The nanobody in this study covers a surface of phosphoribulokinase/uridine kinase domain-containing protein from Alteromonas. One side of that surface is a helix bearing D64, K65, L68, E69, S72 and R73, followed by a loop with E75. Beside it lie the nonpolar P91, A94 and L95 and the acidic D97.

Target sequence: MKVVAISGISGCGKTSLVKTLSHSLSCPSVLFDDFVDDQTYPKDIKKWVTNGANVLDVETPRMDKALLELVSRSEAEYIFVEEPFGKCREPISALIDKVVLLDMPLEICLSRVIQRNIAQSGLDSSENIKQYLVKYNEFLRDAYIKTNMQTRGTSDLILNKVQSVEALEESVIQWLRAGANYQTF

Starting nanobody: QVQLQESGGGVVGPGGSLRLACAFSGRTSSIIISAWFRQTPGEERDFVAAIISKSGLTSYGDFVEGRFTITRDNAKNTVNLQMNFLKPEDTADYYCAASVNSRLGREADYWGQGTQVTVSS

Structure prediction before any mutation:
Amino acid sequence: MKVVAISGISGCGKTSLVKTLSHSLSCPSVLFDDFVDDQTYPKDIKKWVTNGANVLDVETPRMDKALLELVSRSEAEYIFVEEPFGKCREPISALIDKVVLLDMPLEICLSRVIQRNIAQSGLDSSENIKQYLVKYNEFLRDAYIKTNMQTRGTSDLILNKVQSVEALEESVIQWLRAGANYQTF
Amino acid sequence: QVQLQESGGGVVGPGGSLRLACAFSGRTSSIIISAWFRQTPGEERDFVAAIISKSGLTSYGDFVEGRFTITRDNAKNTVNLQMNFLKPEDTADYYCAASVNSRLGREADYWGQGTQVTVSS
Repeated sequence: MKVVAISGISGCGKTSLVKTLSHSLSCPSVLFDDFVDDQTYPKDIKKWVTNGANVLDVETPRMDKALLELVSRSEAEYIFVEEPFGKCREPISALIDKVVLLDMPLEICLSRVIQRNIAQSGLDSSENIKQYLVKYNEFLRDAYIKTNMQTRGTSDLILNKVQSVEALEESVIQWLRAGANYQTF
Repeated sequence: QVQLQESGGGVVGPGGSLRLACAFSGRTSSIIISAWFRQTPGEERDFVAAIISKSGLTSYGDFVEGRFTITRDNAKNTVNLQMNFLKPEDTADYYCAASVNSRLGREADYWGQGTQVTVSS
């Protein structure tokens, strides 16, 4: 059994890939986004980003406990984890065996976040997008650059080609079945 | 190679307490996760508690309901289970387990021999 993290910035496709892998392989999953709250990131986000956006400051204690319980009970071949930061955060790094980084271009990720906001928000989408873009220009872009740089060093597979979820899934499954002997390109 | 030895099992009345201990020996520095499991005859092993050696992060089975506490002493190479407010349904063989990776349950790398806990009504 292996715990496989799917990592990357918002909009890279990690949630969709985790869900697709979990369904196709009948394996359990844990999603970072289910555990985000107002305590997850430092209160002064701008200062955190200016100081290097250290991913050790990002905390999800309920996710950490949920993953520990799942690895303690599961007999599945894999557990898929949506974890933006690879093996860089404690204590969750102790539970992760492999990291797949979705290293997508920033502009593609931004486009996908905007499209998701339009699809989900309906009448409020314009205001939500404006607020997101203000934050993006102020600090989120720099946070994504800095956190992605921290994540690359612990990544076992890096996928940077813009492809469908199905193509990404095929690549991950082939890599997992080959016993993770492939090097990153 | 790691060896695990449980102690502290016994017979207690309902509402009583016991403290189980598991001593590790051998090449113990590679252990990432330690756990307690329990088993009644004819049933599969059931998860009681786990602890990550380095961080001290813990998780418990739902039936524990705050009554048990797992602790790890890395310097002494022990993992302990304090069991309070014991119920007849807690009667089982209790097993210590340890692993050098994220896997537990039947896939744990090392198992103790077990210690019997009996809660008599």

Numbering runs sequentially along each chain and follows no antibody scheme. All structures and binding outcomes here are computed estimates, and none has been measured. Each mutant is made from, and compared with, the incumbent, meaning the best design so far.

## Mutant 1

Problem: True or false: S55->N/S102->P/G105->S is predicted to bind less tightly than the starting design.

Solution: True, predicted binding is weaker, and the starting design stays. Binder S102 originally rests against target L95 and hydrogen-bonds to target D97, a bond proline cannot make. The mutant has no reliable modelled pose, however, so the loss cannot be traced to one replacement.

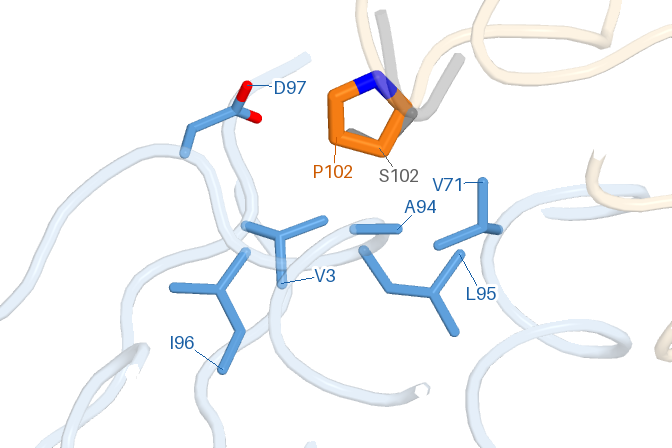
S102->P near target L95 and D97, with the old side chain gray, the new one orange and target residues blue. In every panel, a dashed line is a polar contact in that particular model; the text counts only contacts that most of the models share.

## Mutant 2

Problem: Should A50->H/L57->V/S102->F/R106->H be avoided?

Solution: Yes, predicted binding drops sharply, with no dependable pose. In the incumbent, binder A50 and L57 cover target L68, and binder R106 forms a salt bridge with target E75. Histidine may crowd position 50 and, being shorter than arginine and mostly neutral, may lose the bridge at 106.

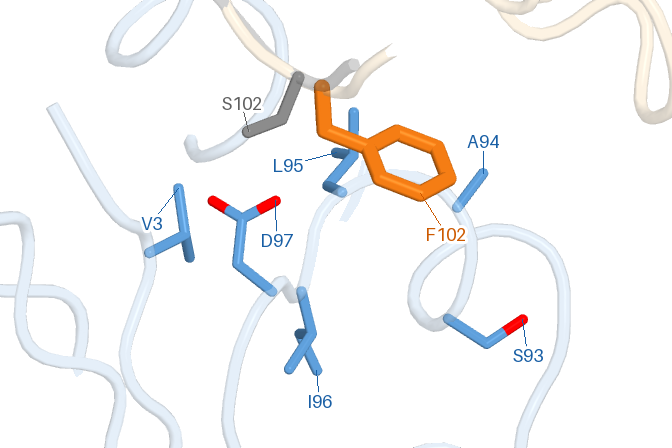
S102->F laid onto the incumbent's pose, near target A94, L95 and D97.

## Mutant 3

Problem: Is I52->M/S55->R/S59->T tolerated without loss of predicted affinity?

Solution: Yes, predicted affinity is about unchanged, and the incumbent stays. Binder M52 keeps target L68 and L95 but trades A94 for P91. Binder R55 lies against target E90, while T59 meets target L68 and E69 as serine does. Binder K54 gains a salt bridge to target E90, but binder A50, L57 and R106 each lose some packing, so gains and losses plausibly cancel.

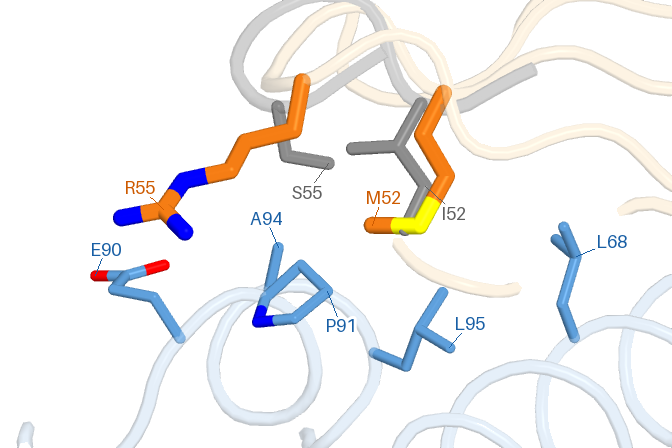
I52->M/S55->R with target L68, E90, P91 and L95.

## Mutant 4

Problem: If we make I33->L/N101->R/G105->S, do we lose predicted affinity?

Solution: No, we gain it in the prediction, and this mutant becomes the incumbent. Where binder G105 only grazes target S72, serine makes a backbone-to-backbone hydrogen bond with it and also bonds to target E75. Binder residue 33 shifts from target L68 to L95, and residue 101 still has no steady partner. Binder E44 also ceases to sit near the like-charged target E75. The new bonds are a plausible cause, though no replacement is tested alone.

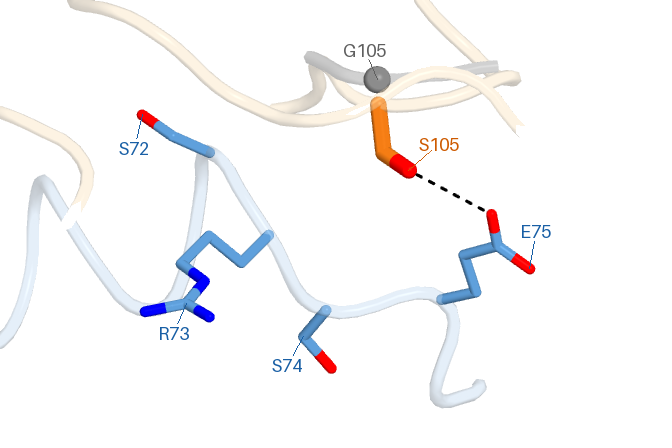
G105->S beside target S72, R73 and E75.

## Mutant 5

Problem: True or false: I32->F/L33->N/S102->A/R106->K is predicted to bind less tightly than the incumbent.

Solution: True, and by a wide margin; no trustworthy pose emerges. Asparagine puts a polar group where binder L33 meets target L95, alanine removes the hydroxyl of binder S102, and lysine shortens the reach toward target E75. Any of these, or the added bulk at 32, could contribute.

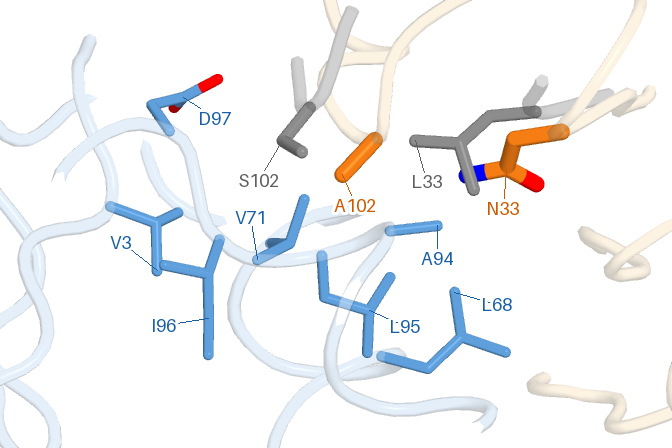
S102->A/L33->N with target L68, A94, L95 and D97.

## Mutant 6

Problem: Should L33->T/S55->E/S105->T be avoided?

Solution: Yes, computed binding falls steeply, and the pose is uncertain. Threonine offers target L95 less nonpolar surface than binder L33 does. At 105 it keeps a hydroxyl, but its branch might disturb the backbone pairing with target S72. Binder E55 could also bring negative charge near target E90.

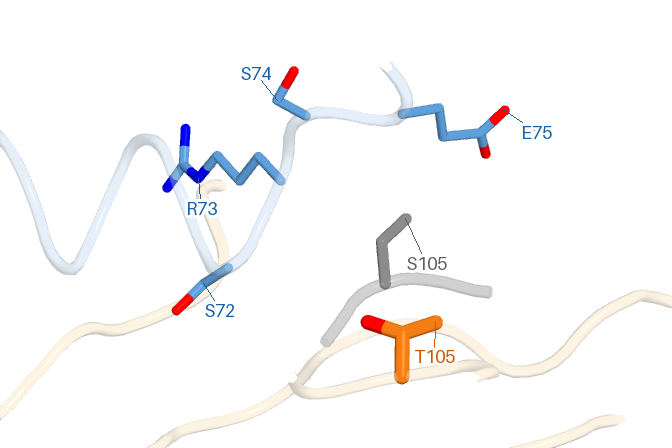
S105->T beside target S72 and E75.

## Mutant 7

Problem: Is E107->L tolerated without loss of predicted affinity?

Solution: Yes, predicted affinity even improves, and L107 is carried forward. Binder E107 hydrogen-bonds to the backbone of target M1, whereas leucine lies against target E75. The backbone of neighbouring binder R106 gains a hydrogen bond to target E75, while binder S102 loses its bond to the backbone of target A94. Nonpolar packing, perhaps helped by removing an acid near an acid, seems to outweigh the lost bonds.

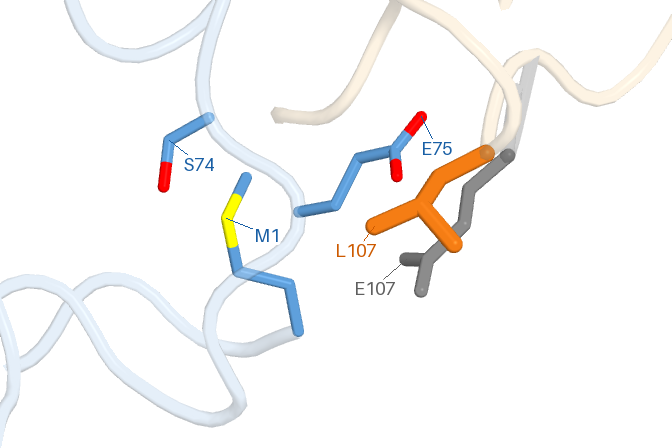
E107->L with target M1, S74 and E75.

## Mutant 8

Problem: If we make S55->N, do we lose predicted affinity?

Solution: Yes, predicted affinity falls, so serine stays. Binder S55 only brushes target P91, whereas asparagine presses against it and hydrogen-bonds to its backbone. Binder I52 and S102 also gain contact with target A94. These contacts do not explain the loss, and they show that a richer-looking interface need not fare better.

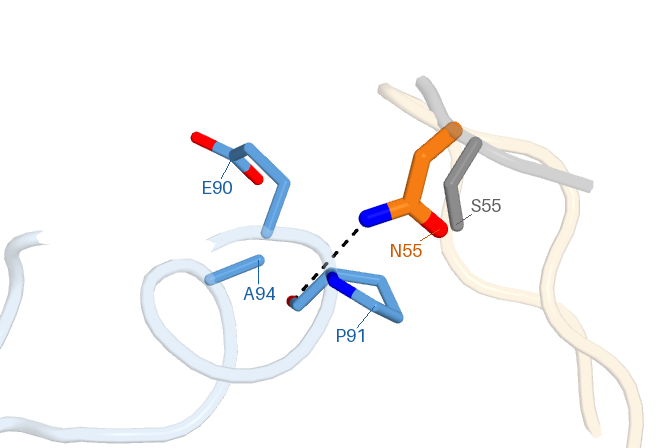
S55->N near target E90, P91 and A94.

## Mutant 9

Problem: True or false: I32->L/I52->V/T58->A/S102->P is predicted to bind less tightly than the incumbent.

Solution: False; it is predicted to bind more tightly and becomes the incumbent. Binder P102 gives up serine's hydrogen bond to the backbone of target L95 but nestles against target V3, L95 and D97. Binder R101 now forms a salt bridge with target D97, and L32 settles onto target A94. Binder V52 keeps target L68 but loses L95, and position 58 stays peripheral.

Proline may both fill this nonpolar patch and stiffen CDR3, though the credit belongs to the set. It also appears in the weaker mutant 1, so context evidently matters.

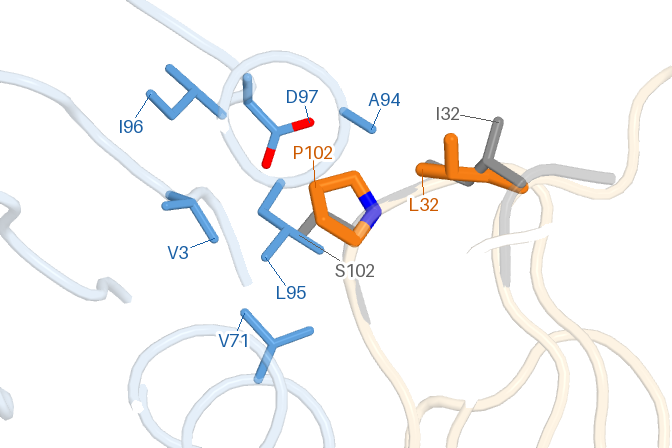
S102->P/I32->L with target V3, A94, L95 and D97.

## Mutant 10

Problem: Should L107->P be avoided?

Solution: Yes, predicted binding drops heavily. Binder L107 lies against target M1 and E75, but proline makes no lasting contact. Binder S105 loses its bonds to target S72 and E75, gaining one to the backbone of S74, and binder R101 loses its bridge to target D97. Proline's constrained backbone probably reshapes CDR3 well beyond its own position.

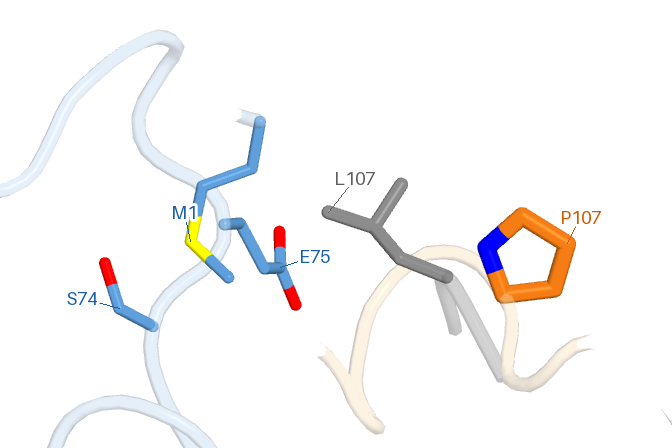
L107->P with target M1, S74 and E75.

## Mutant 11

Problem: Is S55->N/A58->T/S105->G/L107->Y tolerated without loss of predicted affinity?

Solution: No, predicted affinity is lost. Binder Y107 keeps leucine's partners and bonds to the backbone of target E75, but G105 gives up serine's bonds to target S72 and E75. Binder R106 loses its salt bridge to target E75, and binder E44 is again near that acid. This weakened network is a likely cause, although S55->N is already unfavorable alone.

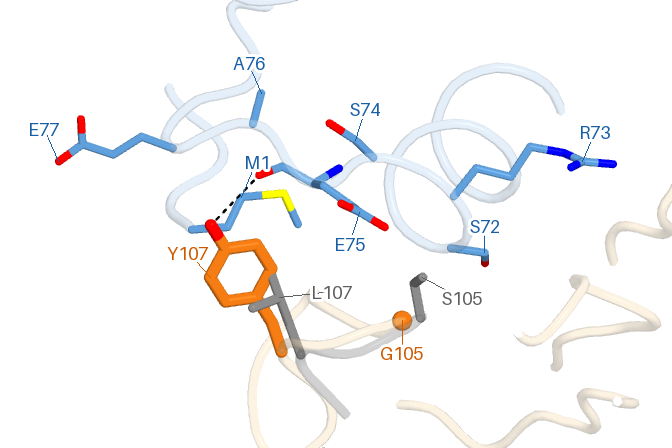
L107->Y/S105->G with target M1, S72, R73 and E75.

## Mutant 12

Problem: If we make L33->I/L57->I/S59->R/S105->N, do we lose predicted affinity?

Solution: Yes, predicted affinity falls a long way, with no credible pose. Binder S59 sits against target L68 and E69 and bonds to the backbone of target K65, so arginine may be too large despite the nearby acid. Reshaping binder L57 over target L68 and P91, or enlarging binder S105, could also hurt.

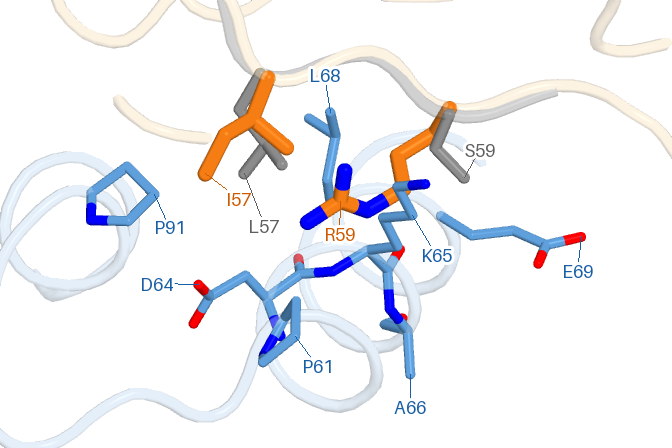
S59->R/L57->I laid onto the incumbent's pose, near target K65, L68, E69 and P91.

## Mutant 13

Problem: True or false: L32->P/R101->Y/R106->Y is predicted to bind less tightly than the incumbent.

Solution: True, far less tightly in the prediction, and the pose is unresolved. Uncharged tyrosines cannot keep the salt bridges from binder R101 to target D97 and binder R106 to target E75. Proline may also bend CDR1 where binder L32 meets target A94.

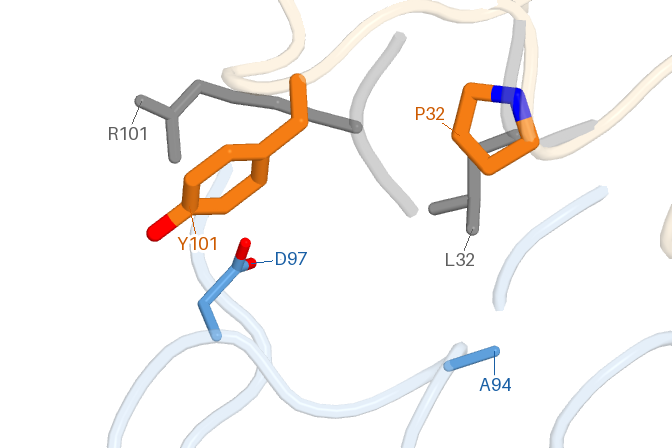
R101->Y/L32->P laid onto the incumbent's pose, near target A94 and D97.

## Mutant 14

Problem: Should V52->N/S59->R/P102->L/L104->T be avoided?

Solution: Yes, computed binding is much weaker, with no settled pose. Asparagine makes the contact with target L68 polar, and leucine removes the rigidity of binder P102. Threonine might disturb binder L104, which pairs its backbone with that of target V71 and rests on target S72. The individual effects cannot be separated.

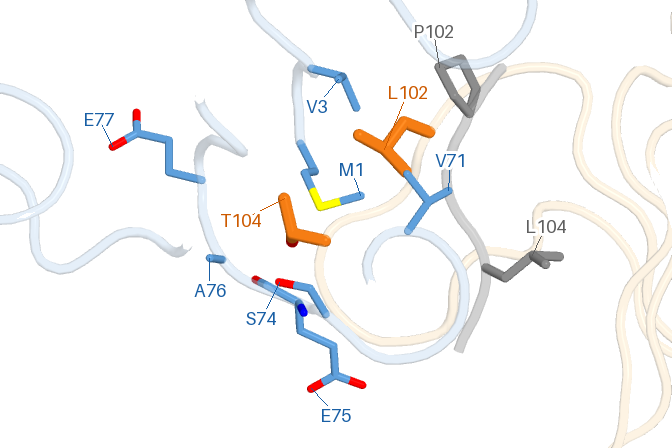
P102->L/L104->T laid onto the incumbent's pose, near target V3, V71 and E75.

## Mutant 15

Problem: Is L107->R tolerated without loss of predicted affinity?

Solution: No, predicted affinity declines, so leucine stays. Arginine might seem a natural partner for target E75, yet it forms no salt bridge and only skims target M1 and E75, where leucine fits closely. With glutamate also inferior here, binder position 107 appears to favor nonpolar packing over either charge.

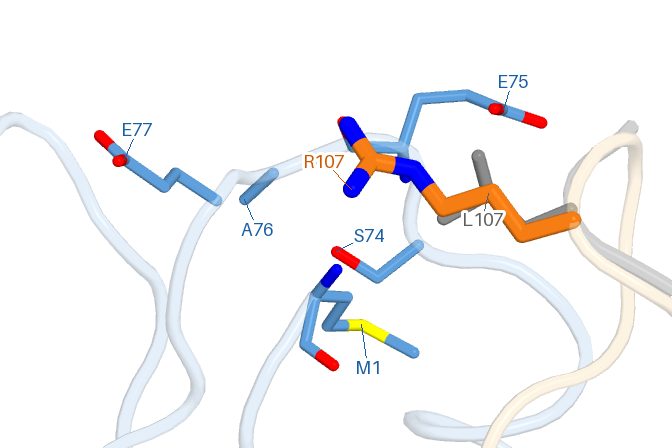
L107->R with target M1, S74 and E75.

## Mutant 16

Problem: If we make S59->P/P102->E/R106->M, do we lose predicted affinity?

Solution: Yes, the predicted loss is large, and no reliable pose is found. Glutamate at binder 102 would put an acid beside target D97 and the nonpolar V3 and L95. Methionine cannot form a salt bridge with target E75, and proline lacks the hydroxyl of binder S59. All are plausible contributors.

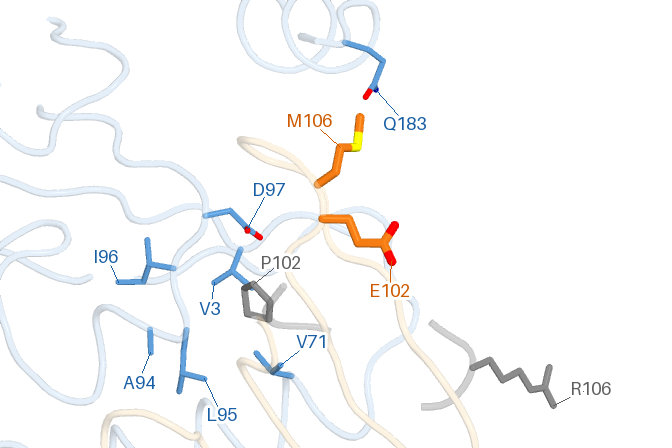
P102->E/R106->M laid onto the incumbent's pose, near target V3, L95 and D97.

## Mutant 17

Problem: True or false: L33->V/A50->V/S59->E/L107->V is predicted to bind less tightly than the incumbent.

Solution: True, predicted binding is far weaker, and the pose is in doubt. Glutamate at binder 59 would face the acidic target E69. Valine may be too bulky at 50, against target L68, and too short at 107 to reach target M1 and E75.

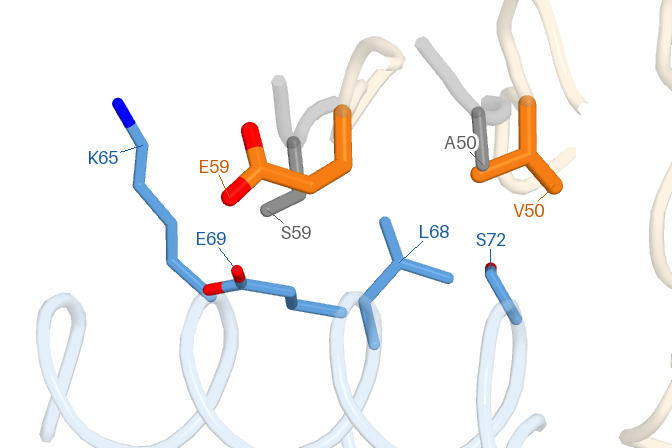
S59->E/A50->V with target K65, L68, E69 and S72.

## The best design and what the target wants

The best design is mutant 9, which builds on mutants 4 and 7 and is predicted to bind far better than the start. It carries I32->L/I33->L/I52->V/T58->A/N101->R/S102->P/G105->S/E107->L, and its modelled interface is confident.

Final sequence: QVQLQESGGGVVGPGGSLRLACAFSGRTSSILLSAWFRQTPGEERDFVAAIVSKSGLASYGDFVEGRFTITRDNAKNTVNLQMNFLKPEDTADYYCAASVRPRLSRLADYWGQGTQVTVSS

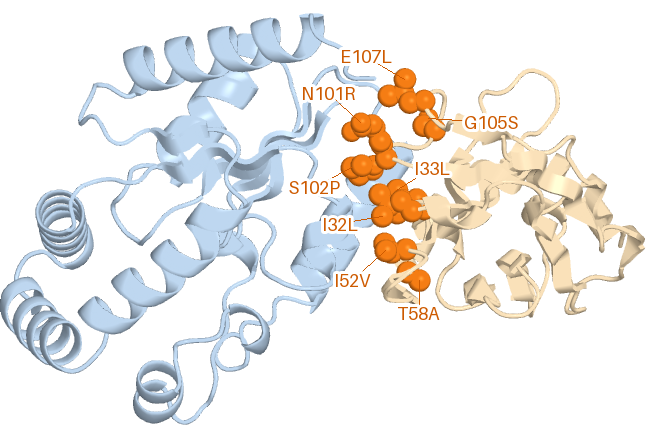
The whole final complex, with the target pale blue, the binder pale orange and side chains that differ from the start as orange spheres.

The predictions favor nonpolar cover for the target's nonpolar patch: binder A50, V52 and L57 on target L68, binder L32 on target A94, and binder P102 against target V3 and L95. A small polar residue suits binder 59, beside target K65 and E69. In the framework, binder F47 rests on the target helix and binder D46 pairs with target R73.

In CDR3, they favor arginines at 101 and 106 for target D97 and E75, and backbone pairing of binder L104 and S105 with target V71 and S72. Serine at 105 also bonds to target E75, while leucine at 107 covers target M1 and E75.

The clearest things to avoid, each tested alone, are proline or either tested charge (glutamate, arginine) at binder 107 and asparagine at binder 55. Evidence from combined replacements is less certain, but the predictions also disfavor losing the arginines, enlarging 50 or 105, placing large or charged residues at 59, and making 33 or 52 polar.